# Side-chain swaps in a nanobody designed against a PIN domain nuclease

The starting design is a 121-residue nanobody (VHH), modelled against the PIN domain nuclease of a Bacteroidota toxin-antitoxin system.

Target sequence: MNLLLDTHIIIWFITNDDKLSKKIKDLIEDSKNKCFVSIASYWELSIKYTLGRLNLNSTIEEIFSIIEKSGFDILPITLNHIIQLSKLEHSHNDPFDRLMISQSIIEKLYMVSNDNYFPAYKIQLINK

Starting nanobody: QVQLVESGGGSVQAGGSLRLSCAASGYTLSGYAVAWFRQAPGKGDERVAVIYTKSGSTNYADSVKGRFTISQDNAKNTVYLQMNSLKPEDTALYYCASIKLGDGWTLDLNWGQGTQVTVSS

Structure prediction before any mutation:
């Protein structure tokens, strides 16, 4: 499967946080699956860091480096992803979630997230 | 002073074995995810093994499965990488990192400097 990981899933995976279920951990670790990280997740992390909602004892560049070295490919944003945003049937306030949902639709990816808003969208969702 | 230091690198002939150590000082590795990475000349970095020190679970890159074993010794505050059946393709700078998510979205990341492994045919 080709997976798109949301920002929380990425952080929980690289830190082995207990919030990451064994099911999702095993999917990400399975070498048959290809894992993507949206460039929007890096942007979201940068915003959280600037606002003091993400605290680091290192640099933001070092956190980005460990994400990349964990075997995740960066998924860039394209115009087709942006066009898809305008077509989303449901709306909620998180612009990063909506962009990643749009990317999962256009790129035909399995969206991996525990977010409570994602079940409302017509996407291939893997959660808890 | 927080520090993560690798040791045990060196030269070995193909088919040989080495054990690398990743030792922490100034903090405790328990509760961290600890990973070994390698950087071969002209190639990007590869995560070869990870141990989740809280659960003890491990994962390996396909290129090293069955040959490499990651383990922890909490009494020595050290993570090991046992490398068996070494191939020339395993020649690289090996380095470790520890990472943990604390309360309030606090990420704690430490890198080692690396230890060279050279495998000759």
């Amino acid at each position: 499967m080709n997976l798109l990981l949301d920002t929380h899933i990425i952080i929980w995976f690289i830190t082995n946080d207990d919030k990451l279920s064994k099911k999702i951990k095993d999917l990400i670790e399975d070498s048959k699956n290809k894992c993507f990280v949206s460039i929007a997740s890096y942007w979201e992390l940068s915003i959280k860091y600037t606002l003091g909602r993400l605290n680091l004892n290192s640099t933001i560049e070092e956190i980005f480096s460990i994400i990349e070295k964990s075997g995740f490919d960066i998924l860039p944003i394209t115009l087709n992803h942006i066009i898809q945003l305008s077509k989303l049937e449901h709306s909620h306030n998180d612009p990063f979630d909506r962009l990643m949902i749009s990317q999962s639709i256009i790129e035909k990816l399995y969206m991996v997230s525990n977010d409570n808003y994602f079940p409302a969208y017509k996407i291939q969702l893997i959660n808890k | 002073q927080v520090q993560l230091v690798e040791s045990g690198g060196g030269s070995v002939q193909a088919g040989g074995s080495l054990r690398l150590s990743c030792a922490a000082s100034g903090y405790t590795l328990s509760g961290y995810a600890v990973a070994w990475f390698r950087q071969a000349p002209g190639k990007g970095d590869e995560r070869v093994a990870v141990i989740y020190t809280k659960s003890g679970s491990t994962n390996y890159a396909d290129s090293v499965k069955g040959r490499f074993t990651i383990s922890q010794d909490n009494a020595k505050n050290t993570v090991y990488l046992q490398m068996n059946s070494l191939k020339p393709e395993d020649t690289a700078l090996y380095y470790c990192a520890s990472i943990k998510l604390g309360d309030g979205w606090t990420l704690d990341l430490n890198w080692g400097q690396g230890t060279q492994v050279t495998v000759s045919s």

Numbering runs sequentially along each chain and follows no antibody scheme. All structures and binding effects here are predictions, not measurements, and may be mistaken.

The nanobody lays CDR3 across a hydrophobic patch formed by target I11, I14, L54, L56, I63 and I66, pairing backbone to backbone with target N55 and N57. CDR1 touches target T15, CDR2 faces the polar target residues N16, K25 and E29, and the framework meets target K69. Each mutant is compared with the reference, the best design up to that point.

## 1. A97->P + L109->I

The CDR3 mutant A97->P + L109->I ranks level with the reference and is not kept. Binder A97 only grazes target I66, and proline makes no lasting contact. Isoleucine at 109 gives up target E62 but holds I63, I66 and the backbone hydrogen bond to N57, so the hydrophobic contacts largely survive.

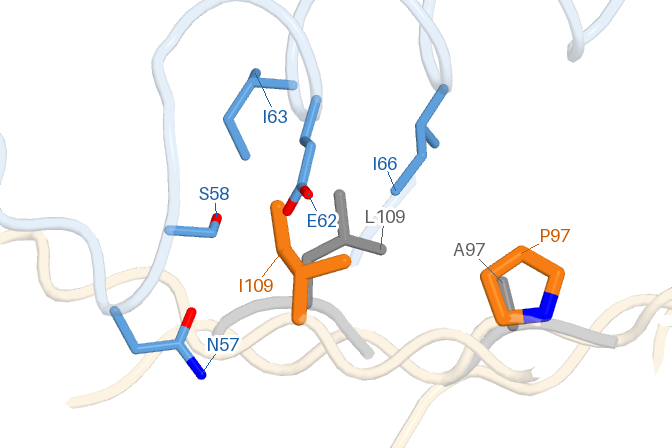
A97->P + L109->I near target N57, E62, I63 and I66, with old side chains gray, new ones orange and target residues blue. The close-ups each come from a single predicted structure, whose polar contacts are dashed; the text counts only contacts that most of the models share.

## 2. L101->K + L109->A

With L101->K + L109->A, the design is a poorer predicted binder. Lysine forms a salt bridge with target D17 but loses leucine's contact with target I11. Alanine no longer reaches target E62, I63 or I66, and its backbone bond moves from N57 to S58. Both swaps remove hydrophobic contact, so either could be responsible.

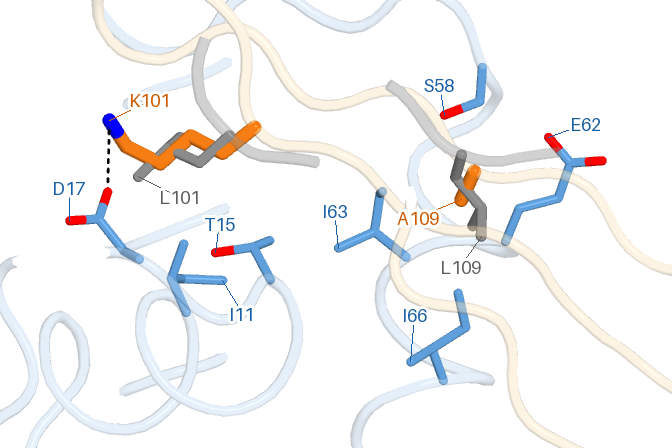
L101->K + L109->A with target I11, T15, D17, E62, I63 and I66.

## 3. A33->P

A33->P, in CDR1, brings a large predicted loss. The pose shifts: proline meets target I14 and I66 where alanine met T15, and binder F37 and D45 leave target K69, breaking a salt bridge. Proline's constrained backbone may not suit the original seating.

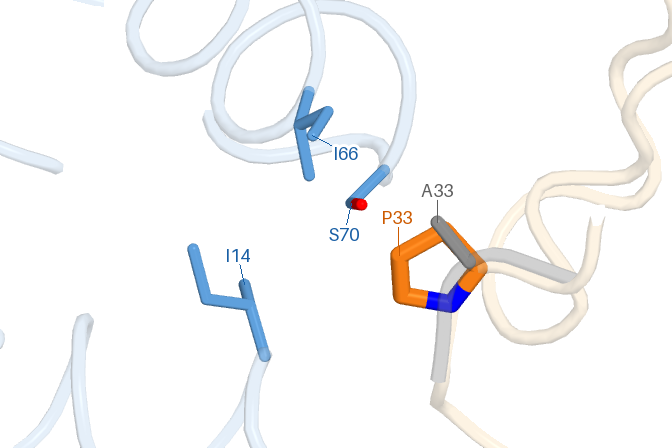
A33->P near target I14, I66 and S70, with the old binder laid onto the new pose.

## 4. S57->Y + I99->Y

The double mutant S57->Y + I99->Y ranks much lower. In the reference, binder S57 hydrogen-bonds to target K25, and binder I99 sits among target I14, T15 and I66. The mutant cannot be placed reliably, so its contacts are unknown. Crowding by tyrosine at the enclosed position 99 is one possibility.

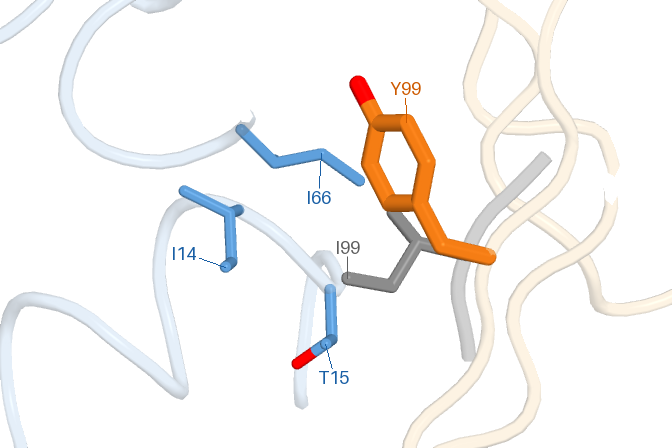
I99->Y with target I14, T15 and I66.

## 5. Y52->F + L109->I

Y52->F + L109->I leaves predicted binding essentially unchanged, and the reference stays. Without its hydroxyl, CDR2 residue 52 loses the hydrogen bond to target E29; it also leaves K25 but still touches N16. In a shifted pose, binder I109 retains target E62, I63 and I66 while its backbone bonds to S58. The tyrosine's hydrogen bond appears dispensable.

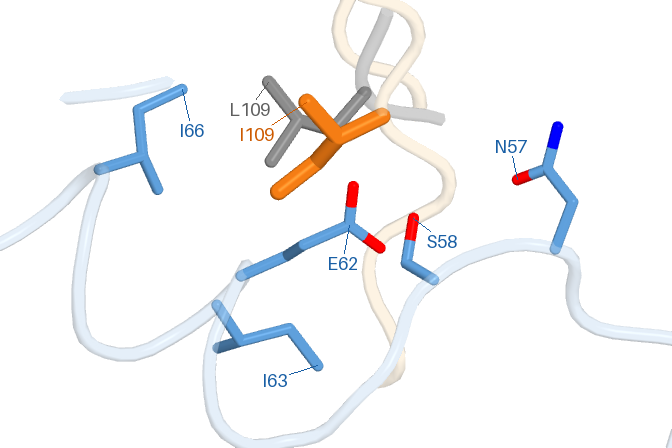
L109->I with target N57, S58, E62, I63 and I66.

## 6. S55->M

S55->M yields neither a predicted gain nor a loss, and is set aside. This CDR2 serine only brushes target N16 and K25, and methionine finds no stable partner, as befits a position at the rim.

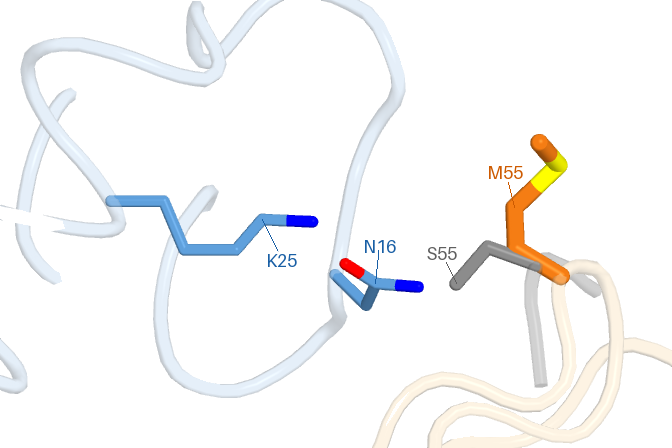
S55->M near target N16 and K25.

## 7. Y52->H + S57->F

The CDR2 pair Y52->H + S57->F ranks alongside the reference and is not adopted. Histidine hydrogen-bonds to target N16 in place of tyrosine's bond to E29. Phenylalanine trades serine's bond to target K25 for contact with E29. A ring can thus fit at binder position 57, which casts suspicion on I99->Y in mutant 4.

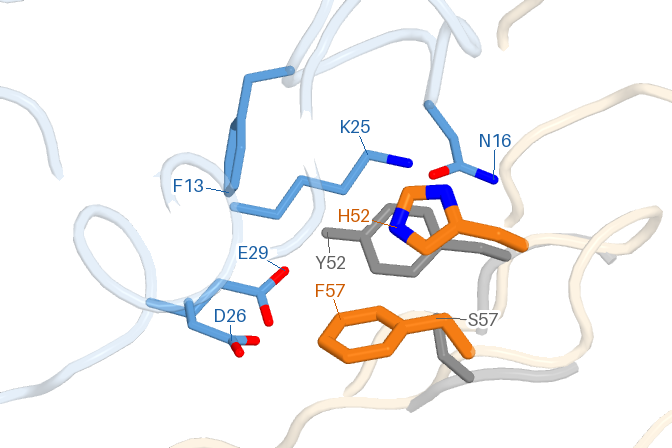
Y52->H + S57->F with target F13, N16, K25, D26 and E29.

## 8. A33->V + L107->I

A33->V + L107->I is a better predicted binder and becomes the reference. Valine keeps target T15 and extends to N16. Isoleucine preserves leucine's contacts with target I11, L54, L56 and I63, along with the backbone pairing to N55 and N57. Binder F37 also reaches target I66. A snugger fit at 33 could help, as could the preference of β-branched residues for an extended backbone at 107, but neither swap is tested alone.

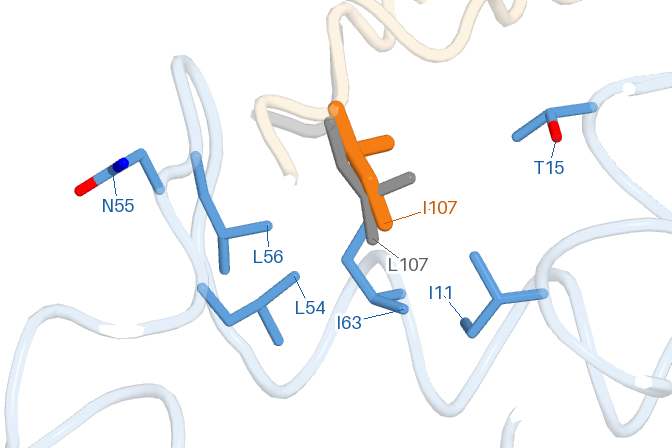
L107->I with target I11, T15, L54, N55, L56 and I63.

## 9. V33->T + L109->N

V33->T + L109->N is expected to be a weaker binder. Threonine, though close to valine in shape, only skims target I14, T15 and N16. Asparagine hydrogen-bonds to target S58 and E62 and still touches I66, but loses I63 and the backbone bond to N57. The new polar bonds seem not to repay the lost nonpolar contact.

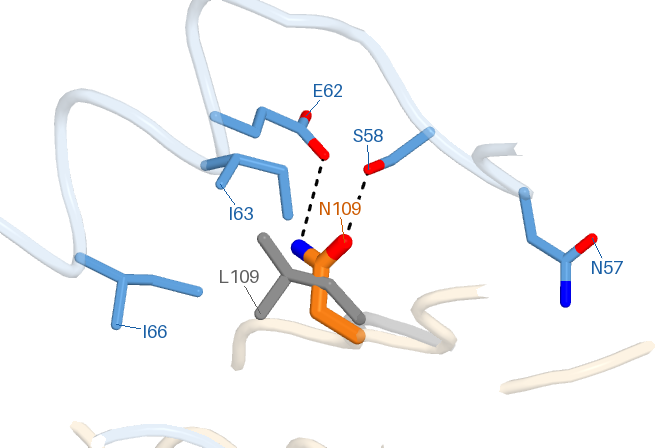
L109->N with target N57, S58, E62, I63 and I66.

## 10. D108->F

The single swap D108->F ranks higher and is carried forward. Aspartate hydrogen-bonds to target N57, whereas phenylalanine lies against that residue. The gain comes even as binder F37 loses target I66. The ring may cover N57 while sparing the cost of stripping water from a charged group.

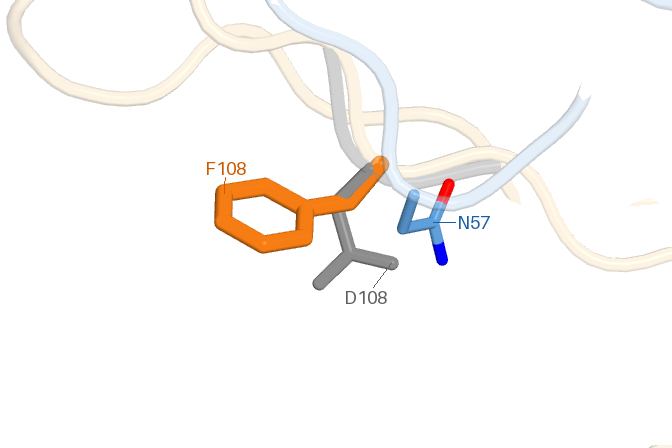
D108->F beside target N57.

## 11. Y52->D + K100->R

Y52->D + K100->R gives a predicted gain and is the new reference. Aspartate releases target K25 and E29 and hydrogen-bonds to N16, while framework R47 of the binder settles against target F13 and S70. Arginine at 100, like lysine, hardly reaches target T15. Histidine also bonded to N16 in mutant 7 without a net gain, so that bond may not be the whole explanation; aspartate's small size or charge could matter.

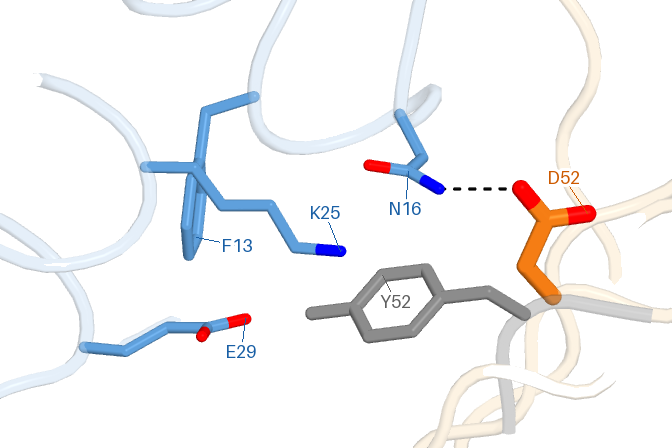
Y52->D with target F13, N16, K25 and E29.

## 12. V33->L + L109->M

V33->L + L109->M is a far poorer predicted binder. Leucine retains target N16 but loses T15. Methionine keeps the same partners as L109, yet nearby binder W111 loses target E62 and K69. The longer side chains may disturb a close fit, though their effects cannot be separated.

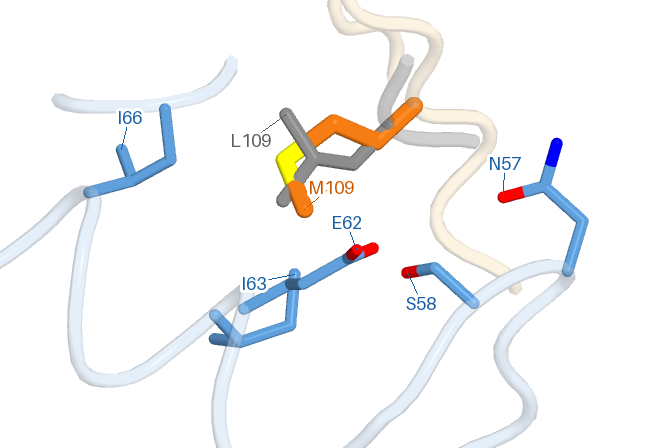
L109->M with target N57, S58, E62, I63 and I66.

## 13. N59->T

For N59->T the ranking holds steady, and asparagine is retained. Threonine keeps the CDR2 contact with target E29 and adds a hydrogen bond to it. At a polar edge, such a bond may merely replace one to water.

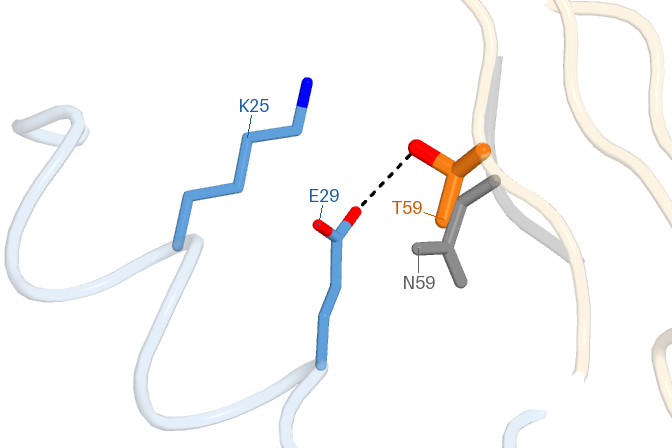
N59->T with target K25 and E29.

## 14. V33->I + I107->V

V33->I + I107->V ranks far worse. Isoleucine at 33 touches the same target residues as valine, although binder D52 loses close contact with target N16. Valine at 107 maintains the backbone pairing and touches target L56 and I63, but falls short of I11 and L54. An underfilled hydrophobic pocket is a plausible cause, and crowding at 33 may contribute.

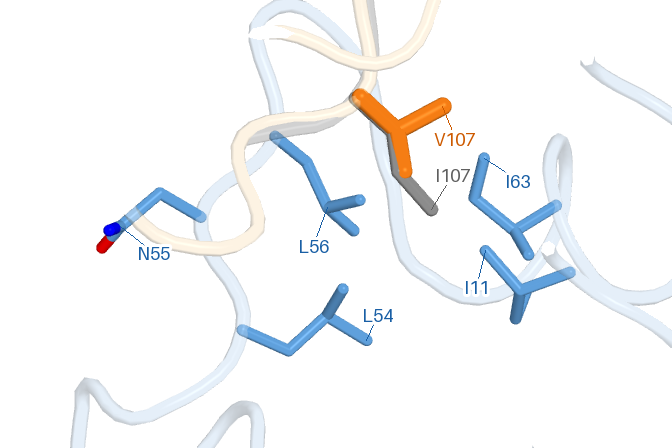
I107->V with target I11, L54, N55, L56 and I63.

## 15. V33->R

V33->R is expected to be a much weaker binder. Arginine gains a salt bridge with target E29 and a hydrogen bond to the backbone of F13, and it touches F13 and N16. However, it leaves target T15, and binder R47 loses target F13 and S70. A long, charged side chain apparently costs more here than its new bonds return.

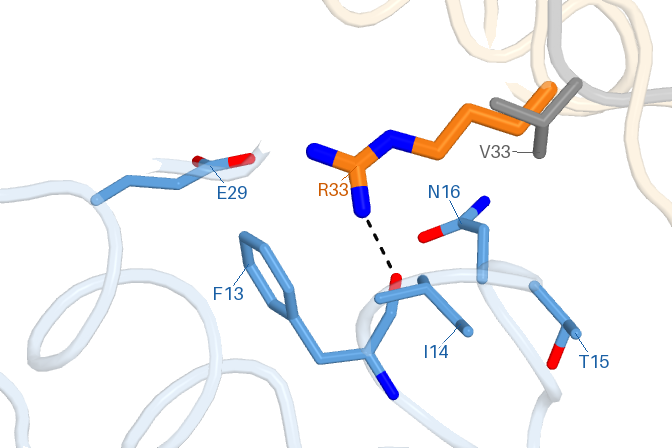
V33->R with target F13, I14, T15, N16 and E29.

## 16. L101->Q

L101->Q results in a predicted loss. Glutamine hydrogen-bonds to target T15 but drops leucine's contacts with target I11 and D17. Lysine also lost I11 in mutant 2, which suggests that this position serves mainly as a hydrophobic cover for it.

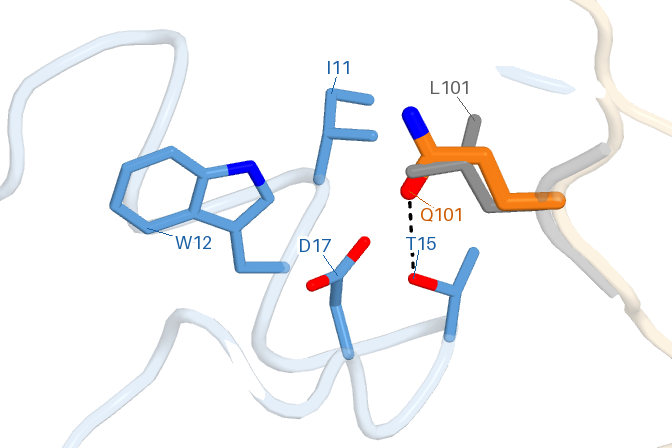
L101->Q with target I11, W12, T15 and D17.

## 17. R100->K

The reversion R100->K ranks on a par with the reference, which stays. Either side chain only grazes target T15, and binder R47 loses target S70 at no evident cost. This points to Y52->D as the main source of the predicted gain in mutant 11.

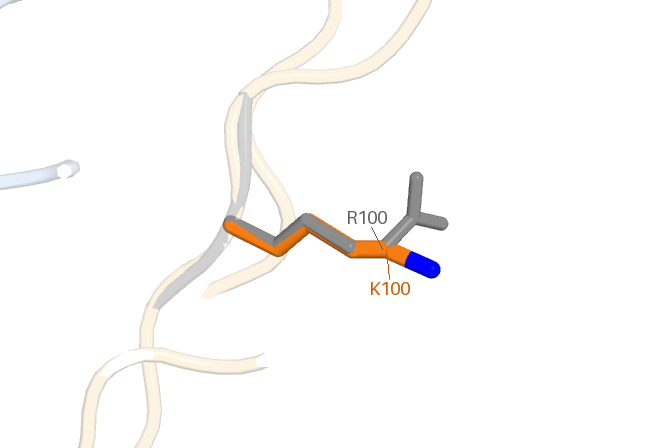
R100->K, with no target residue close enough to be drawn.

## The final design

The best design is mutant 11, which carries A33->V + Y52->D + K100->R + L107->I + D108->F. It is a far better predicted binder than the starting design, and its interface is modelled with confidence.

Final nanobody: QVQLVESGGGSVQAGGSLRLSCAASGYTLSGYVVAWFRQAPGKGDERVAVIDTKSGSTNYADSVKGRFTISQDNAKNTVYLQMNSLKPEDTALYYCASIRLGDGWTIFLNWGQGTQVTVSS

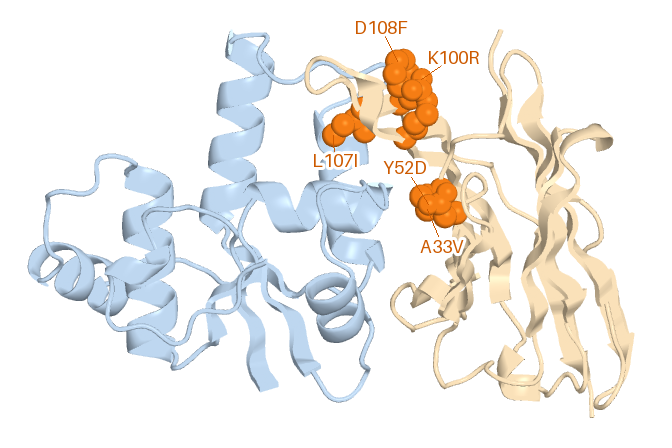
The whole final complex, with the target pale blue, the binder pale orange and side chains that differ from the start as orange spheres.

## What this target wants from a binder

The predictions favor a hydrophobic CDR3 paired with the backbone of target N55 and N57. Binder I99, L101, W105, I107 and L109 cover the patch around target I11, L54, I63 and I66, while framework F37, D45, Y95 and W111 surround target K69. Position 101 favors leucine over a polar residue, and 107 does well with isoleucine, with valine probably too short. Position 109 accepts leucine or isoleucine; alanine, asparagine and methionine appear there only in lower-ranking double mutants.

Outside that patch, the predictions favor phenylalanine at binder 108 against target N57, aspartate at 52 beside target N16, and a compact nonpolar residue such as valine at 33 against target T15. Binder positions 55, 59 and 100 tolerate the swaps tried, with no predicted benefit on their own.

The swaps to avoid are proline or arginine at binder 33, and probably anything larger than valine there or a bulky ring at 99. Above all, the predictions disfavor giving up well-fitted hydrophobic contact for an extra hydrogen bond or salt bridge.